# Redesigning an antibody against a Nocardioides WXG100 protein

The target is a WXG100 family protein from an unclassified Nocardioides, a family associated with type VII secretion. Its binding site is helical, with a hydrophobic patch around Ala25, Leu29, Ile65 and Ala69 bordered by charged residues.

Target sequence: MNIRIDPARITSGADAIASRAADMAVRRLAIERSVDSLLTGWRGDAAAAFEAQWQEWRADADRVIDGLAASTDALRCARDDLSSGDVSVGETQDRIRGRLG

The binder is an antibody Fv. Its residues are marked HC (heavy chain) or LC (light chain) and numbered sequentially along each chain; unmarked residues belong to the target.

Starting design: VH: QVQLVQSGAEVKKPGSSVKVSCKASGGSLDILAVSWVRQAPGQGLEWMGGIYPAVGETNYAQKFQGRVTITADESTSTAYMELSSLRSEDTAVYYCARAISMRFYLAFWGQGTLVTVSS VL: DIVMTQSPDSLAVSLGERATINCKSSQSLLYGSKKDNLLAWYQQKPGQPPKLLIYWASTRASGVPDRFSGSGSGTDFTLTISSLQAEDVAVYYCQQGDPNRATFGQGTKVEIK

Modelled complex:
């Protein structure tokens, strides 16, 4: 039995990933505002160490969000290709894999 | 491929407003920032501002603060830029661009919209 | 505001030769404890929108030929085209990716000598 990829299921999956990524972006932006407020006027070695750890954590969080956004883009592009009726499942999976790698 | 399609060219009189649309296909405008960048004839690129659609949070270049409004409609995957109190020096090609990152690395660009401001 | 300054303003290079474009920022672009650099490079051909070439100072965007490379850190950055092709004739822009705003360099026009 061949697996048939339904565009509606791809849309549902892409929307679920996008919703998670959007929630992460909202939280990341809100945390940044709170950290900026905390660091206002706070000085010394402890503040510098905290800021360094925060900057690293922010960069890592951004990379995760970036990856989820790329996955959403790939799925939505693949859905659009399948709607044309000309793209095999193998070719679609290769394009999605290429975008995620 | 993510594609951004902008509304057509406009001719405007000084003192009026213009609103340019930017619709995404093959991707989304719901996560990463959408920016607006303009380019006057023979000139370089000038960032105007951007929006994080999930929050509605906007950032504007100081030069345009008070004249530019950037919005997004996630249900239609469309972003908008409105520039008011137009002057002749606002004649430019206006681009929308979607970031590839939470940083403003603009990977997906619209075709550009020429706005001509003349009396 | 971070000022981005490119040099030279224009550059003529023979086909197959190396082209080098410099970009200097008025402030350090180092980001985080891993010292990532918030810098991107764009190519713009006449009548076309810009195309992202490099981000994070040295990461090639998808579909960008490996003859394009970015290097540098802090305030001094370089875009190198190792073997100039006819299709590389364009204006090149550097851009800093500050989380709250972006700033472009003035551009460098690359031509065939």
């Amino acid at each position: 039995m061949n697996i048939r990829i339904d565009p509606a299921r791809i849309t549902s999956g892409a929307d679920a990933i996008a919703s998670r990524a959007a929630d992460m972006a909202v939280r990341r932006l809100a945390i940044e505002r709170s950290v900026d407020s905390l660091l206002t006027g706070w000085r010394g070695d402890a503040a510098a160490a905290f800021e360094a750890q925060w900057q690293e954590w922010r960069a890592d969080a951004d990379r995760v969000i970036d990856g989820l956004a790329a996955s959403t883009d790939a799925l939505r592009c693949a859905r659009d290709d399948l709607s044309s009726g000309d793209v095999s499942v193998g070719e679609t999976q290769d394009r999605i894999r290429g975008r995620l790698g | 491929q993510v594609q951004l399609v902008q509304s057509g060219a406009e001719v405007k009189k000084p003192g009026s407003s213009v609103k340019v649309s930017c619709k995404a296909s093959g991707g989304s405008l719901d996560i990463l920032a959408v920016s607006w960048v303009r380019q006057a004839p023979g000139q370089g690129l000038e960032w105007m501002g951007g929006i994080y659609p999930a929050v509605g949070e906007t950032n504007y270049a100081q030069k345009f603060q008070g004249r530019v409004t950037i919005t997004a409609d996630e249900s239609t995957s469309t972003a908008y830029m409105e520039l008011s109190s137009l002057r002749s020096e606002d004649t430019a090609v206006y681009y929308c661009a979607r970031a590839i990152s939470m940083r403003f690395y603009l990977a997906f660009w619209g075709q550009g919209t020429l706005v001509t401001v003349s009396s | 505001d971070i000022v981005m300054t490119q040099s030279p303003d224009s550059l003529a290079v023979s086909l197959g030769e190396r082209a080098t474009i410099n970009c200097k920022s008025s402030q350090s672009l180092l980001y985080g404890s891993k010292k990532d650099n918030l810098l991107a490079w764009y190519q713009q051909k006449p009548g076309q929108p810009p195309k992202l070439l490099i981000y994070w100072a040295s990461t090639r965007a998808s579909g960008v030929p490996d003859r394009f490379s970015g290097s540098g850190s802090g305030t001094d950055f370089t875009l190198t085209i190792s073997s100039l092709q006819a299709e590389d004739v364009a204006v090149y822009y550097c851009q800093q990716g500050d989380p709250n705003r972006a700033t472009f360099g003035q551009g460098t026009k690359v031509e065939i000598k």

All structures and outcomes here come from a prediction model, and real binding may differ.

## HC F104L and LC L30T

Problem: Neither HC Phe104 nor LC Leu30 steadily touches the target. Does replacing them matter?

Solution: The mutant is predicted to bind more tightly and becomes the running best. Neither new residue makes steady contact, but HC Ile31 now reaches Thr72 and LC Pro99 meets Arg28. The effect may be indirect, through loop positioning.

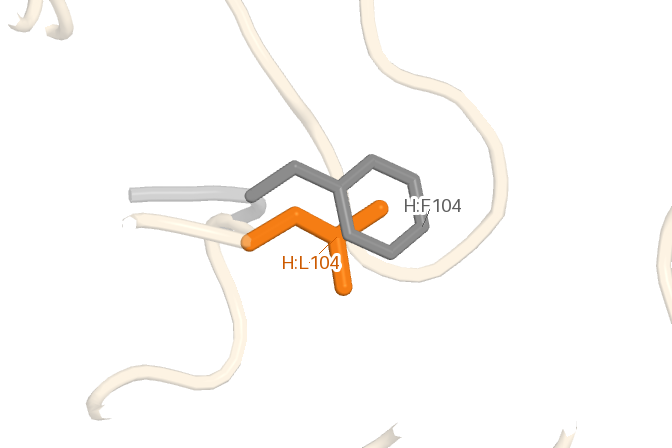
HC F104L has no target residue near enough to draw; close-ups show old side chains in gray, new ones in orange and target residues in blue. Throughout, dashed lines are the polar contacts of just the one model drawn; the text counts only contacts that most of the models share.

## HC L32M, S101R, R103K and LC Y31W

Problem: HC Leu32 rests on Ala69, HC Ser101 hydrogen-bonds to Asp66, HC Arg103 pairs with Asp62, and LC Tyr31 touches Gln55. What happens when all four change?

Solution: Predicted affinity falls sharply. HC Met32 moves to Ile65, HC Arg101 merely leans on Asp66, HC Lys103 keeps the salt bridge, and LC Trp31 meets Arg58. Polar links to Arg76 and Asp73 disappear, which may explain the loss.

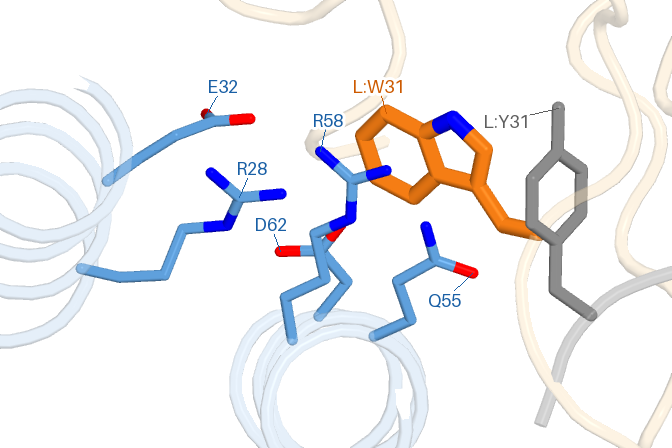
LC Y31W with Arg28, Glu32, Gln55, Arg58 and Asp62.

## HC V55A and LC L38I

Problem: HC Val55 sits against Val26, while LC Leu38 has no steady contact. How do alanine and isoleucine fare?

Solution: This is a predicted gain, and both replacements join the running best. HC Ala55 still touches Val26, so a methyl group seems sufficient. LC Ile38 stays off the target, and the first mutant's added contacts vanish. The contacts do not explain the improvement.

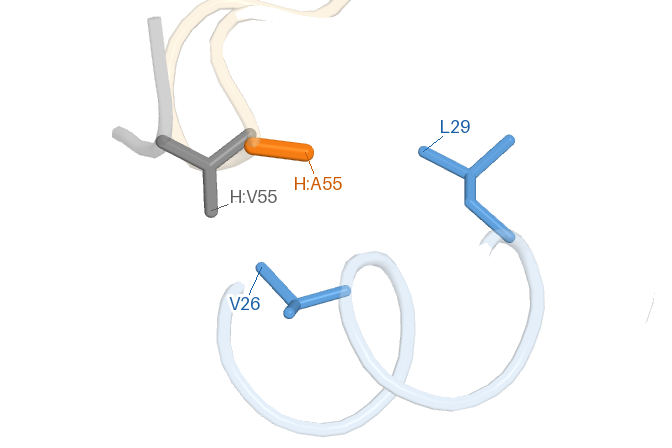
HC V55A with Val26 and Leu29.

## HC S28T, D30N, E57I and LC N100Y

Problem: HC Ser28 hydrogen-bonds to Arg76, and HC Asp30 forms a salt bridge with it. HC Glu57 touches Leu29 and pairs with Arg33, while LC Asn100 hydrogen-bonds to Glu32. What does changing these polar residues do?

Solution: By the model, the mutant is less likely to bind. HC Thr28 only lies against Arg76, HC Asn30 leaves it, and HC Ile57 keeps Leu29 but loses Arg33. LC Tyr100 packs and hydrogen-bonds with both Leu29 and Glu32, apparently too little to offset the lost salt bridges.

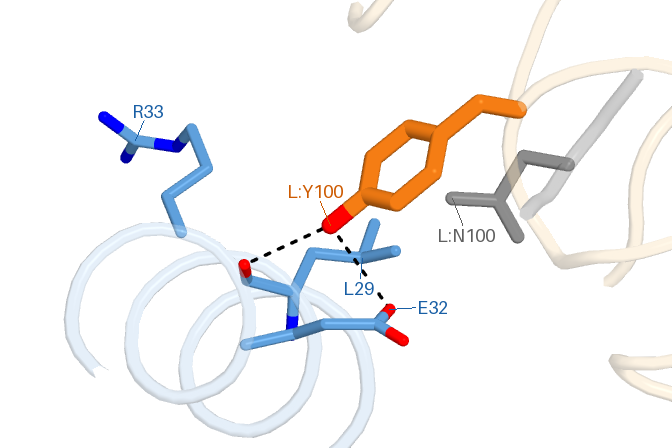
LC N100Y with Leu29, Glu32 and Arg33, the old binder overlaid on the new pose.

## HC L32R and LC S58D

Problem: HC Leu32 covers Ala69, and LC Ser58 makes no steady contact. What follows when both become charged?

Solution: The predicted loss is large. HC Arg32 pairs with Asp73, but HC Arg98 loses that same partner and HC Asp30 loses Arg76. LC Asp58 stays off the target. The new arginine probably displaces an existing salt bridge while giving up hydrophobic packing.

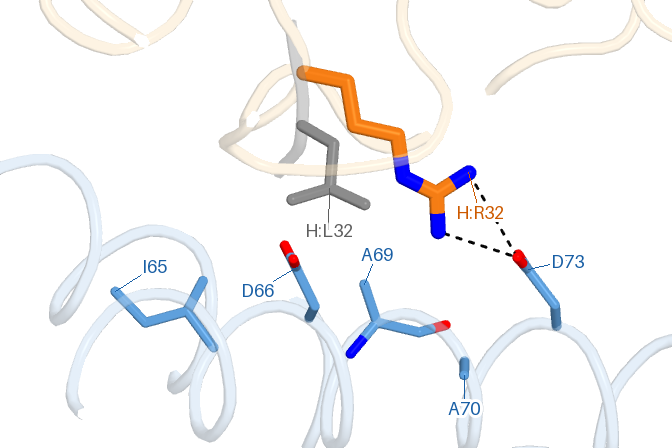
HC L32R with Ile65, Asp66, Ala69, Ala70 and Asp73.

## HC D30S, L32R, Y52F and R103F

Problem: HC Asp30 and HC Arg103 pair with Arg76 and Asp62, while HC Leu32 and HC Tyr52 touch Ala69 and Leu29. How does the interface respond to these replacements?

Solution: The mutant is far less likely to bind, by the model, which finds no reliable placement for it. New contacts cannot be read, though removing both charged side chains and disturbing the Ala69 contact is a plausible cause.

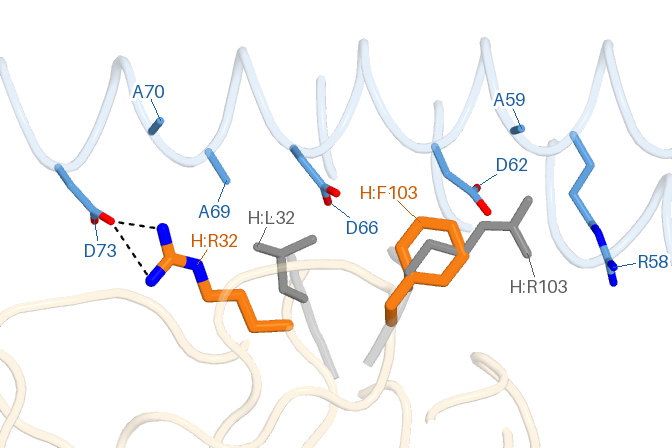
HC R103F and L32R with target residues including Arg58, Asp62, Ala69 and Asp73.

## HC M102Y and LC Y31Q

Problem: HC Met102 nestles among Ala25, Leu29, Asp62 and Ile65, its backbone hydrogen-bonded to Asp66. LC Tyr31 touches Gln55. What comes of gaining one ring and losing another?

Solution: Binding is predicted to be much weaker. HC Tyr102 keeps those contacts and adds Arg28, LC Gln31 only grazes Gln55 and Arg58, and LC Asp98 approaches the like-charged Glu32. Lost light-chain packing or a poor fit of the rigid new ring could be responsible.

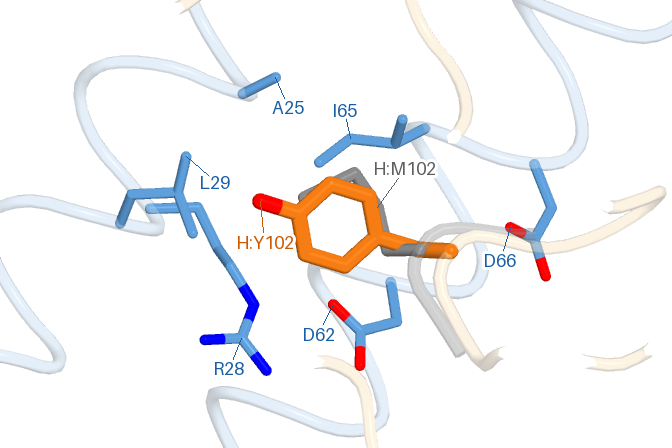
HC M102Y with Ala25, Arg28, Leu29, Asp62, Ile65 and Asp66.

## HC E57Q, S101A, Y105F and LC N100Y

Problem: HC Glu57 pairs with Arg33, HC Ser101 and LC Asn100 hydrogen-bond to Asp66 and Glu32, and HC Tyr105 has no steady contact. Where do these replacements take the design?

Solution: Predicted affinity rises, and all four enter the running best. HC Gln57 keeps Leu29 and hydrogen-bonds to Arg33, which isoleucine could not. LC Tyr100 both packs and hydrogen-bonds with Glu32. HC Ala101 only brushes Asp66, and HC Phe105 stays off the target.

Nearby, LC Tyr31 gains a hydrogen bond to Arg28 and packing against Arg58 and Ala59. This may outweigh LC Lys34 losing its salt bridge to Asp60, though no single replacement can be credited.

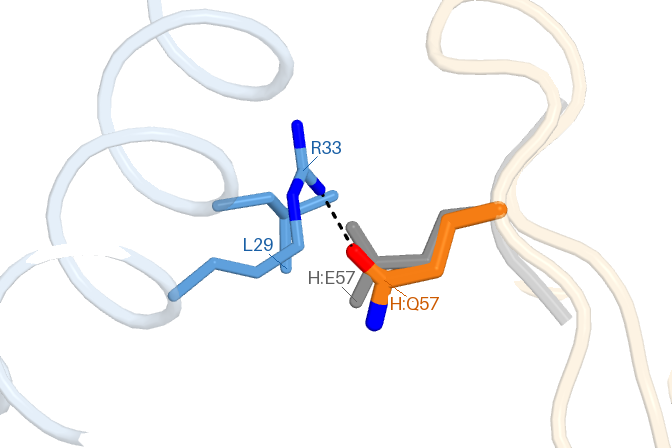
HC E57Q with Leu29 and Arg33.

## HC S28Y and LC D36N

Problem: HC Ser28 hydrogen-bonds to Arg76, and LC Asp36 pairs with Arg63. How much do these links matter?

Solution: Predicted affinity is about the same, so the running best stays. HC Tyr28 lies against Arg76, perhaps making up for the hydrogen bond. LC Asn36 has no steady contact, suggesting that the salt bridge contributes little.

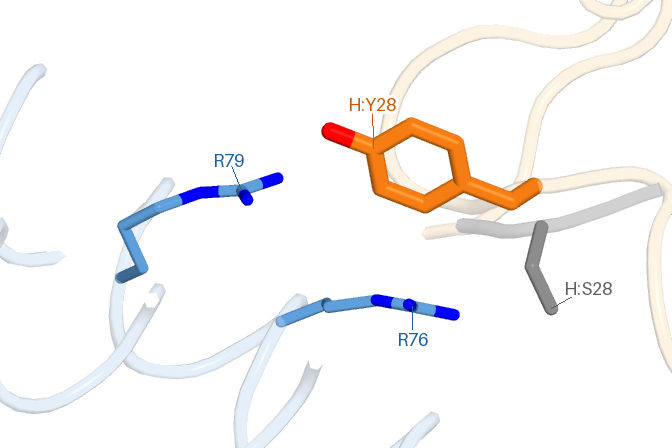
HC S28Y with Arg76 and Arg79.

## HC G27S and R103Y

Problem: HC Gly27 skims Arg76. HC Arg103 pairs with Asp62 but sits near the like-charged Arg28 and Arg58. What do serine and tyrosine do here?

Solution: The result is a large predicted loss. HC Ser27 hydrogen-bonds to Asp73 and HC Tyr103 to Asp62, but LC Tyr31 loses its links to Arg28, Ala59 and Asp62. Relieving the repulsion seems not to repay the lost salt bridge and disturbed neighbor.

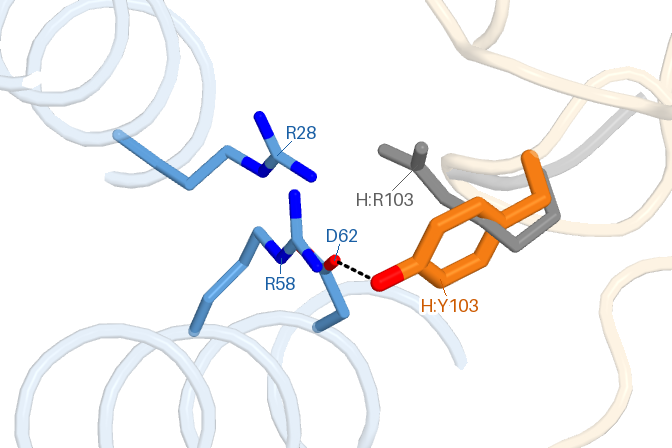
HC R103Y with Arg28, Arg58 and Asp62.

## HC L32Y and LC G32S

Problem: HC Leu32 rests on Ala69, and LC Gly32 lightly touches Gln55 and Ala59. What is the effect of enlarging both?

Solution: Predicted affinity drops steeply. HC Tyr32 keeps Ala69 and hydrogen-bonds to Asp66, while LC Ser32 remains marginal. Despite gains elsewhere, HC Ile31 loses Ala18 and Ala69, and HC Ser28 loses its bond to Arg76. The ring may push its own loop out of place.

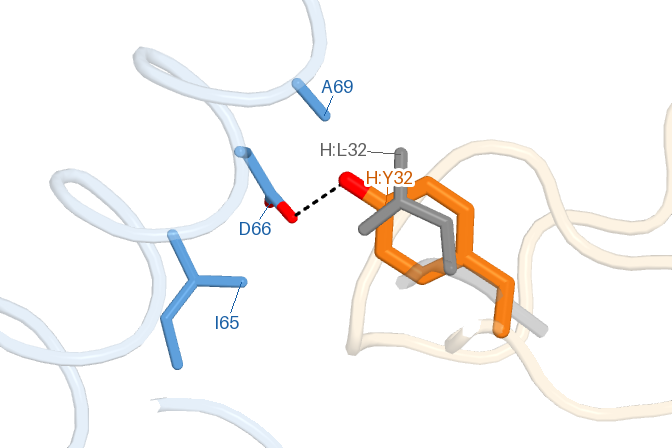
HC L32Y with Ile65, Asp66 and Ala69.

## HC S28G, L32Y, R98F and LC D36K

Problem: HC Ser28 bonds to Arg76, HC Leu32 touches Ala69, and HC Arg98 and LC Asp36 pair with Asp73 and Arg63. How does this combination fare?

Solution: The model makes binding far less likely. The antibody shifts, HC Tyr32 only grazes Asp73, and the other new residues make no steady contact. HC Ile31 leaves Ala21 and Ala22, and HC Tyr52 leaves Leu29. Too many anchors probably go at once.

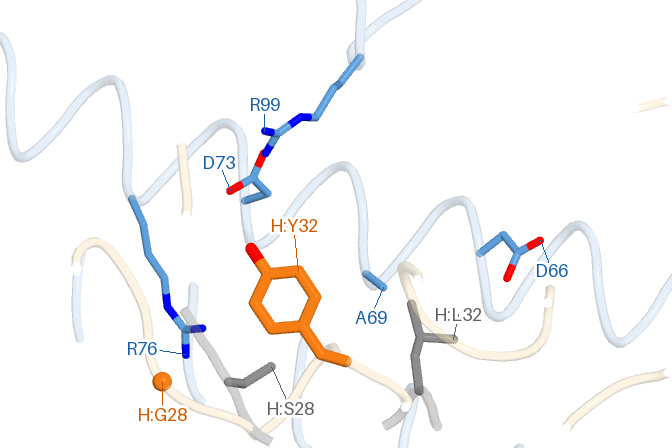
HC L32Y and S28G with target residues including Asp66, Ala69, Asp73 and Arg76.

## LC D36N and Y100D

Problem: LC Asp36 pairs with Arg63, and LC Tyr100 packs and hydrogen-bonds with Glu32. What happens with asparagine and aspartate?

Solution: The prediction hardly changes, and neither replacement is kept. LC Asn36 just brushes Arg63, and LC Asp100 makes no steady contact. Both original contacts look dispensable, so LC Tyr100 may not have driven the earlier gain.

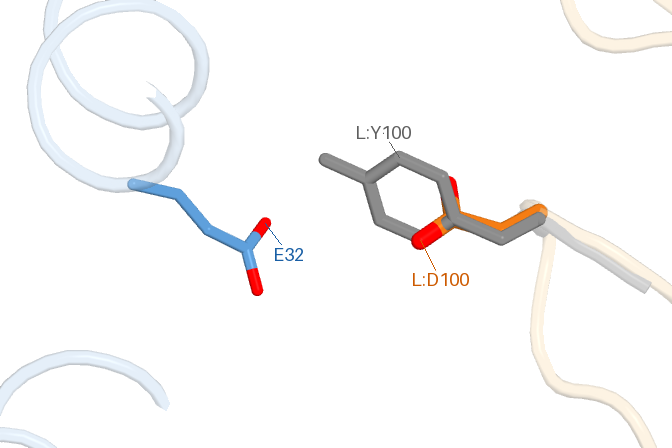
LC Y100D with Glu32.

## HC I31Q and LC Y31L, D36S, Y100L

Problem: HC Ile31 covers Ala18, Ala21, Ala22 and Ala69. LC Tyr31 hydrogen-bonds to Arg28 and Asp62, LC Asp36 pairs with Arg63, and LC Tyr100 meets Glu32. What if all are replaced?

Solution: The mutant is predicted to bind far more weakly, and its position on the target is uncertain. Since LC positions 36 and 100 have tolerated change, the likelier causes are polar HC Gln31 facing the alanines and LC Leu31 lacking a hydroxyl.

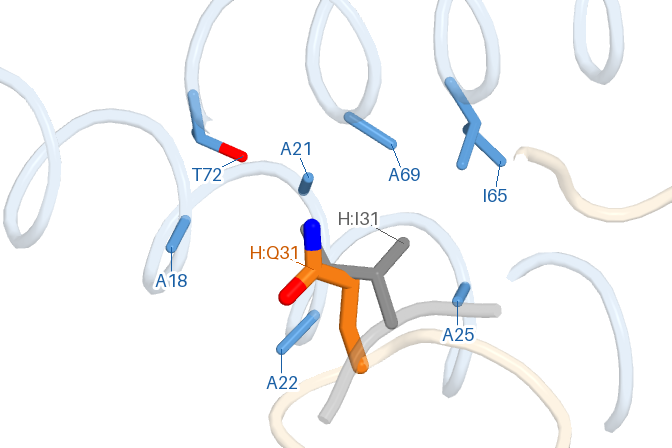
HC I31Q with target residues including Ala18, Ala21, Ala22 and Ala69.

## HC L32R and Q57Y

Problem: HC Leu32 contacts Ala69, while HC Gln57 touches Leu29 and hydrogen-bonds to Arg33. How do longer side chains behave?

Solution: Predicted affinity falls a long way. The pose moves, and HC Tyr57 lies against Leu29 and Arg33 without the hydrogen bond. HC Arg103 gains a salt bridge to Asp66, but HC Arg32 again takes Asp73 as HC Arg98 loses it. That repeat suggests the arginines compete.

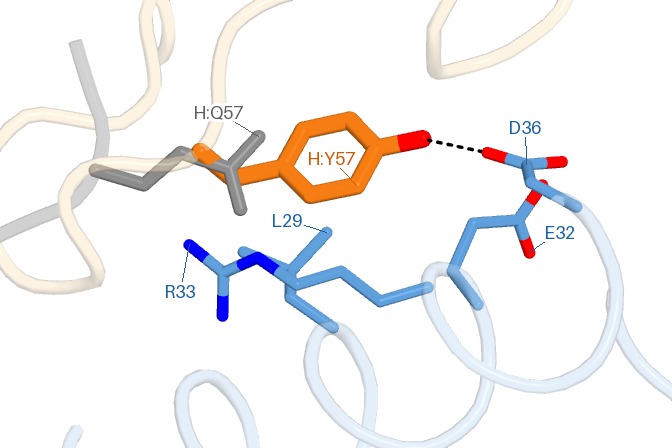
HC Q57Y with Leu29, Glu32, Arg33 and Asp36.

## HC I31P, R103G and LC S33T, D36N

Problem: HC Ile31 covers the alanine patch, HC Arg103 and LC Asp36 pair with Asp62 and Arg63, and LC Ser33 skims Glu56. What do these replacements bring?

Solution: They bring a large predicted loss. LC Thr33 and LC Asn36 hydrogen-bond to Glu56 and Arg63. However, HC Pro31 gives up Ala18 and Ala22 while reaching Ile65, HC Gly103 loses contact, and HC Met102 loses its backbone bond to Asp66. Peripheral hydrogen bonds apparently cannot compensate for a loosened center.

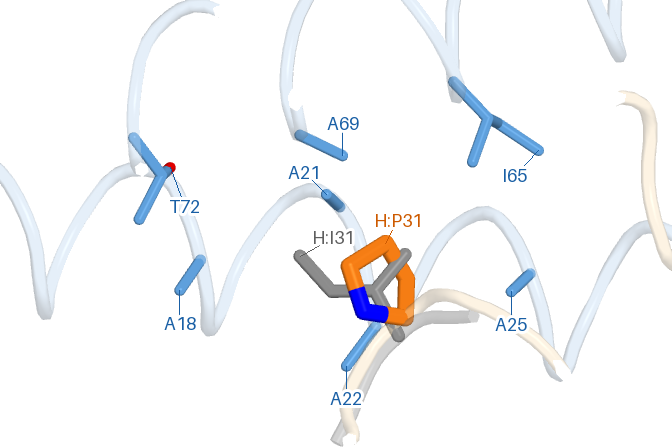
HC I31P with target residues including Ala18, Ala21, Ala22, Ile65 and Ala69.

## HC Y52W and LC Y31W

Problem: HC Tyr52 touches Leu29. LC Tyr31 lies against Arg58 and Ala59 and hydrogen-bonds to Arg28 and Asp62. How does tryptophan compare?

Solution: The mutant is predicted to bind more weakly. Both tryptophans retain the packing, but LC Trp31 makes neither hydrogen bond, pointing to the missing hydroxyl as a likely cost.

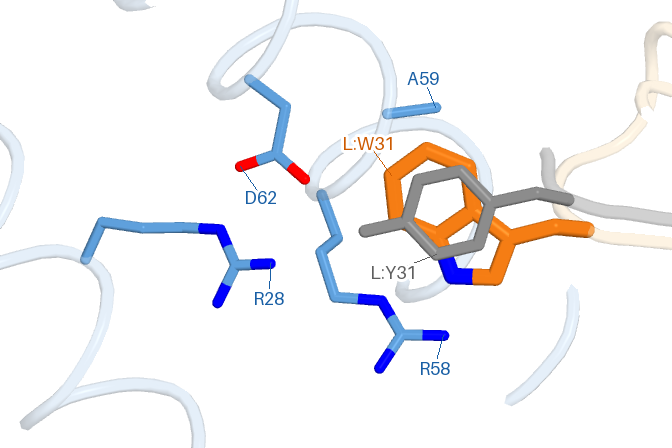
LC Y31W with Arg28, Arg58, Ala59 and Asp62.

## The overall best design

The best design carries HC V55A, E57Q, S101A, F104L and Y105F with LC L30T, L38I and N100Y. It is predicted to bind much more tightly than the start, with a confidently modelled interface.

Final design: VH: QVQLVQSGAEVKKPGSSVKVSCKASGGSLDILAVSWVRQAPGQGLEWMGGIYPAAGQTNYAQKFQGRVTITADESTSTAYMELSSLRSEDTAVYYCARAIAMRLFLAFWGQGTLVTVSS VL: DIVMTQSPDSLAVSLGERATINCKSSQSLTYGSKKDNILAWYQQKPGQPPKLLIYWASTRASGVPDRFSGSGSGTDFTLTISSLQAEDVAVYYCQQGDPYRATFGQGTKVEIK

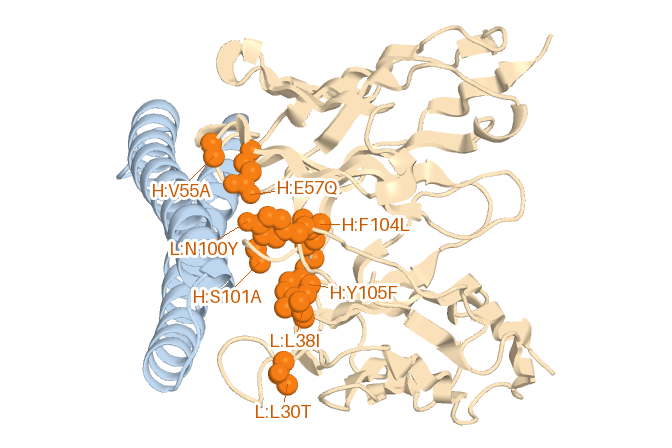
The final complex, with the target pale blue, the binder pale orange and side chains differing from the start as orange spheres.

## What this target wants

The predictions favor aliphatic side chains on the hydrophobic surface: HC Ile31 over the alanines, HC Leu32 on Ala69, and HC Met102 among Ala25, Leu29 and Ile65. HC Tyr52 adds a ring against Leu29, and a small residue at HC 55 suffices for Val26.

Around this center, they favor HC Arg98 for Asp73, HC Arg103 for Asp62, LC Tyr31 with its hydroxyl between Arg28 and Asp62, and a polar partner for Arg33 such as HC Gln57. HC 28, LC 36 and LC 100 appear more forgiving.

Because replacements came in groups, individual roles remain inferences. Still, the predictions argue against longer, charged or aromatic residues at HC 32, against replacing HC Ile31, HC Arg103 or LC Tyr31, and against adding edge contacts at the expense of the center.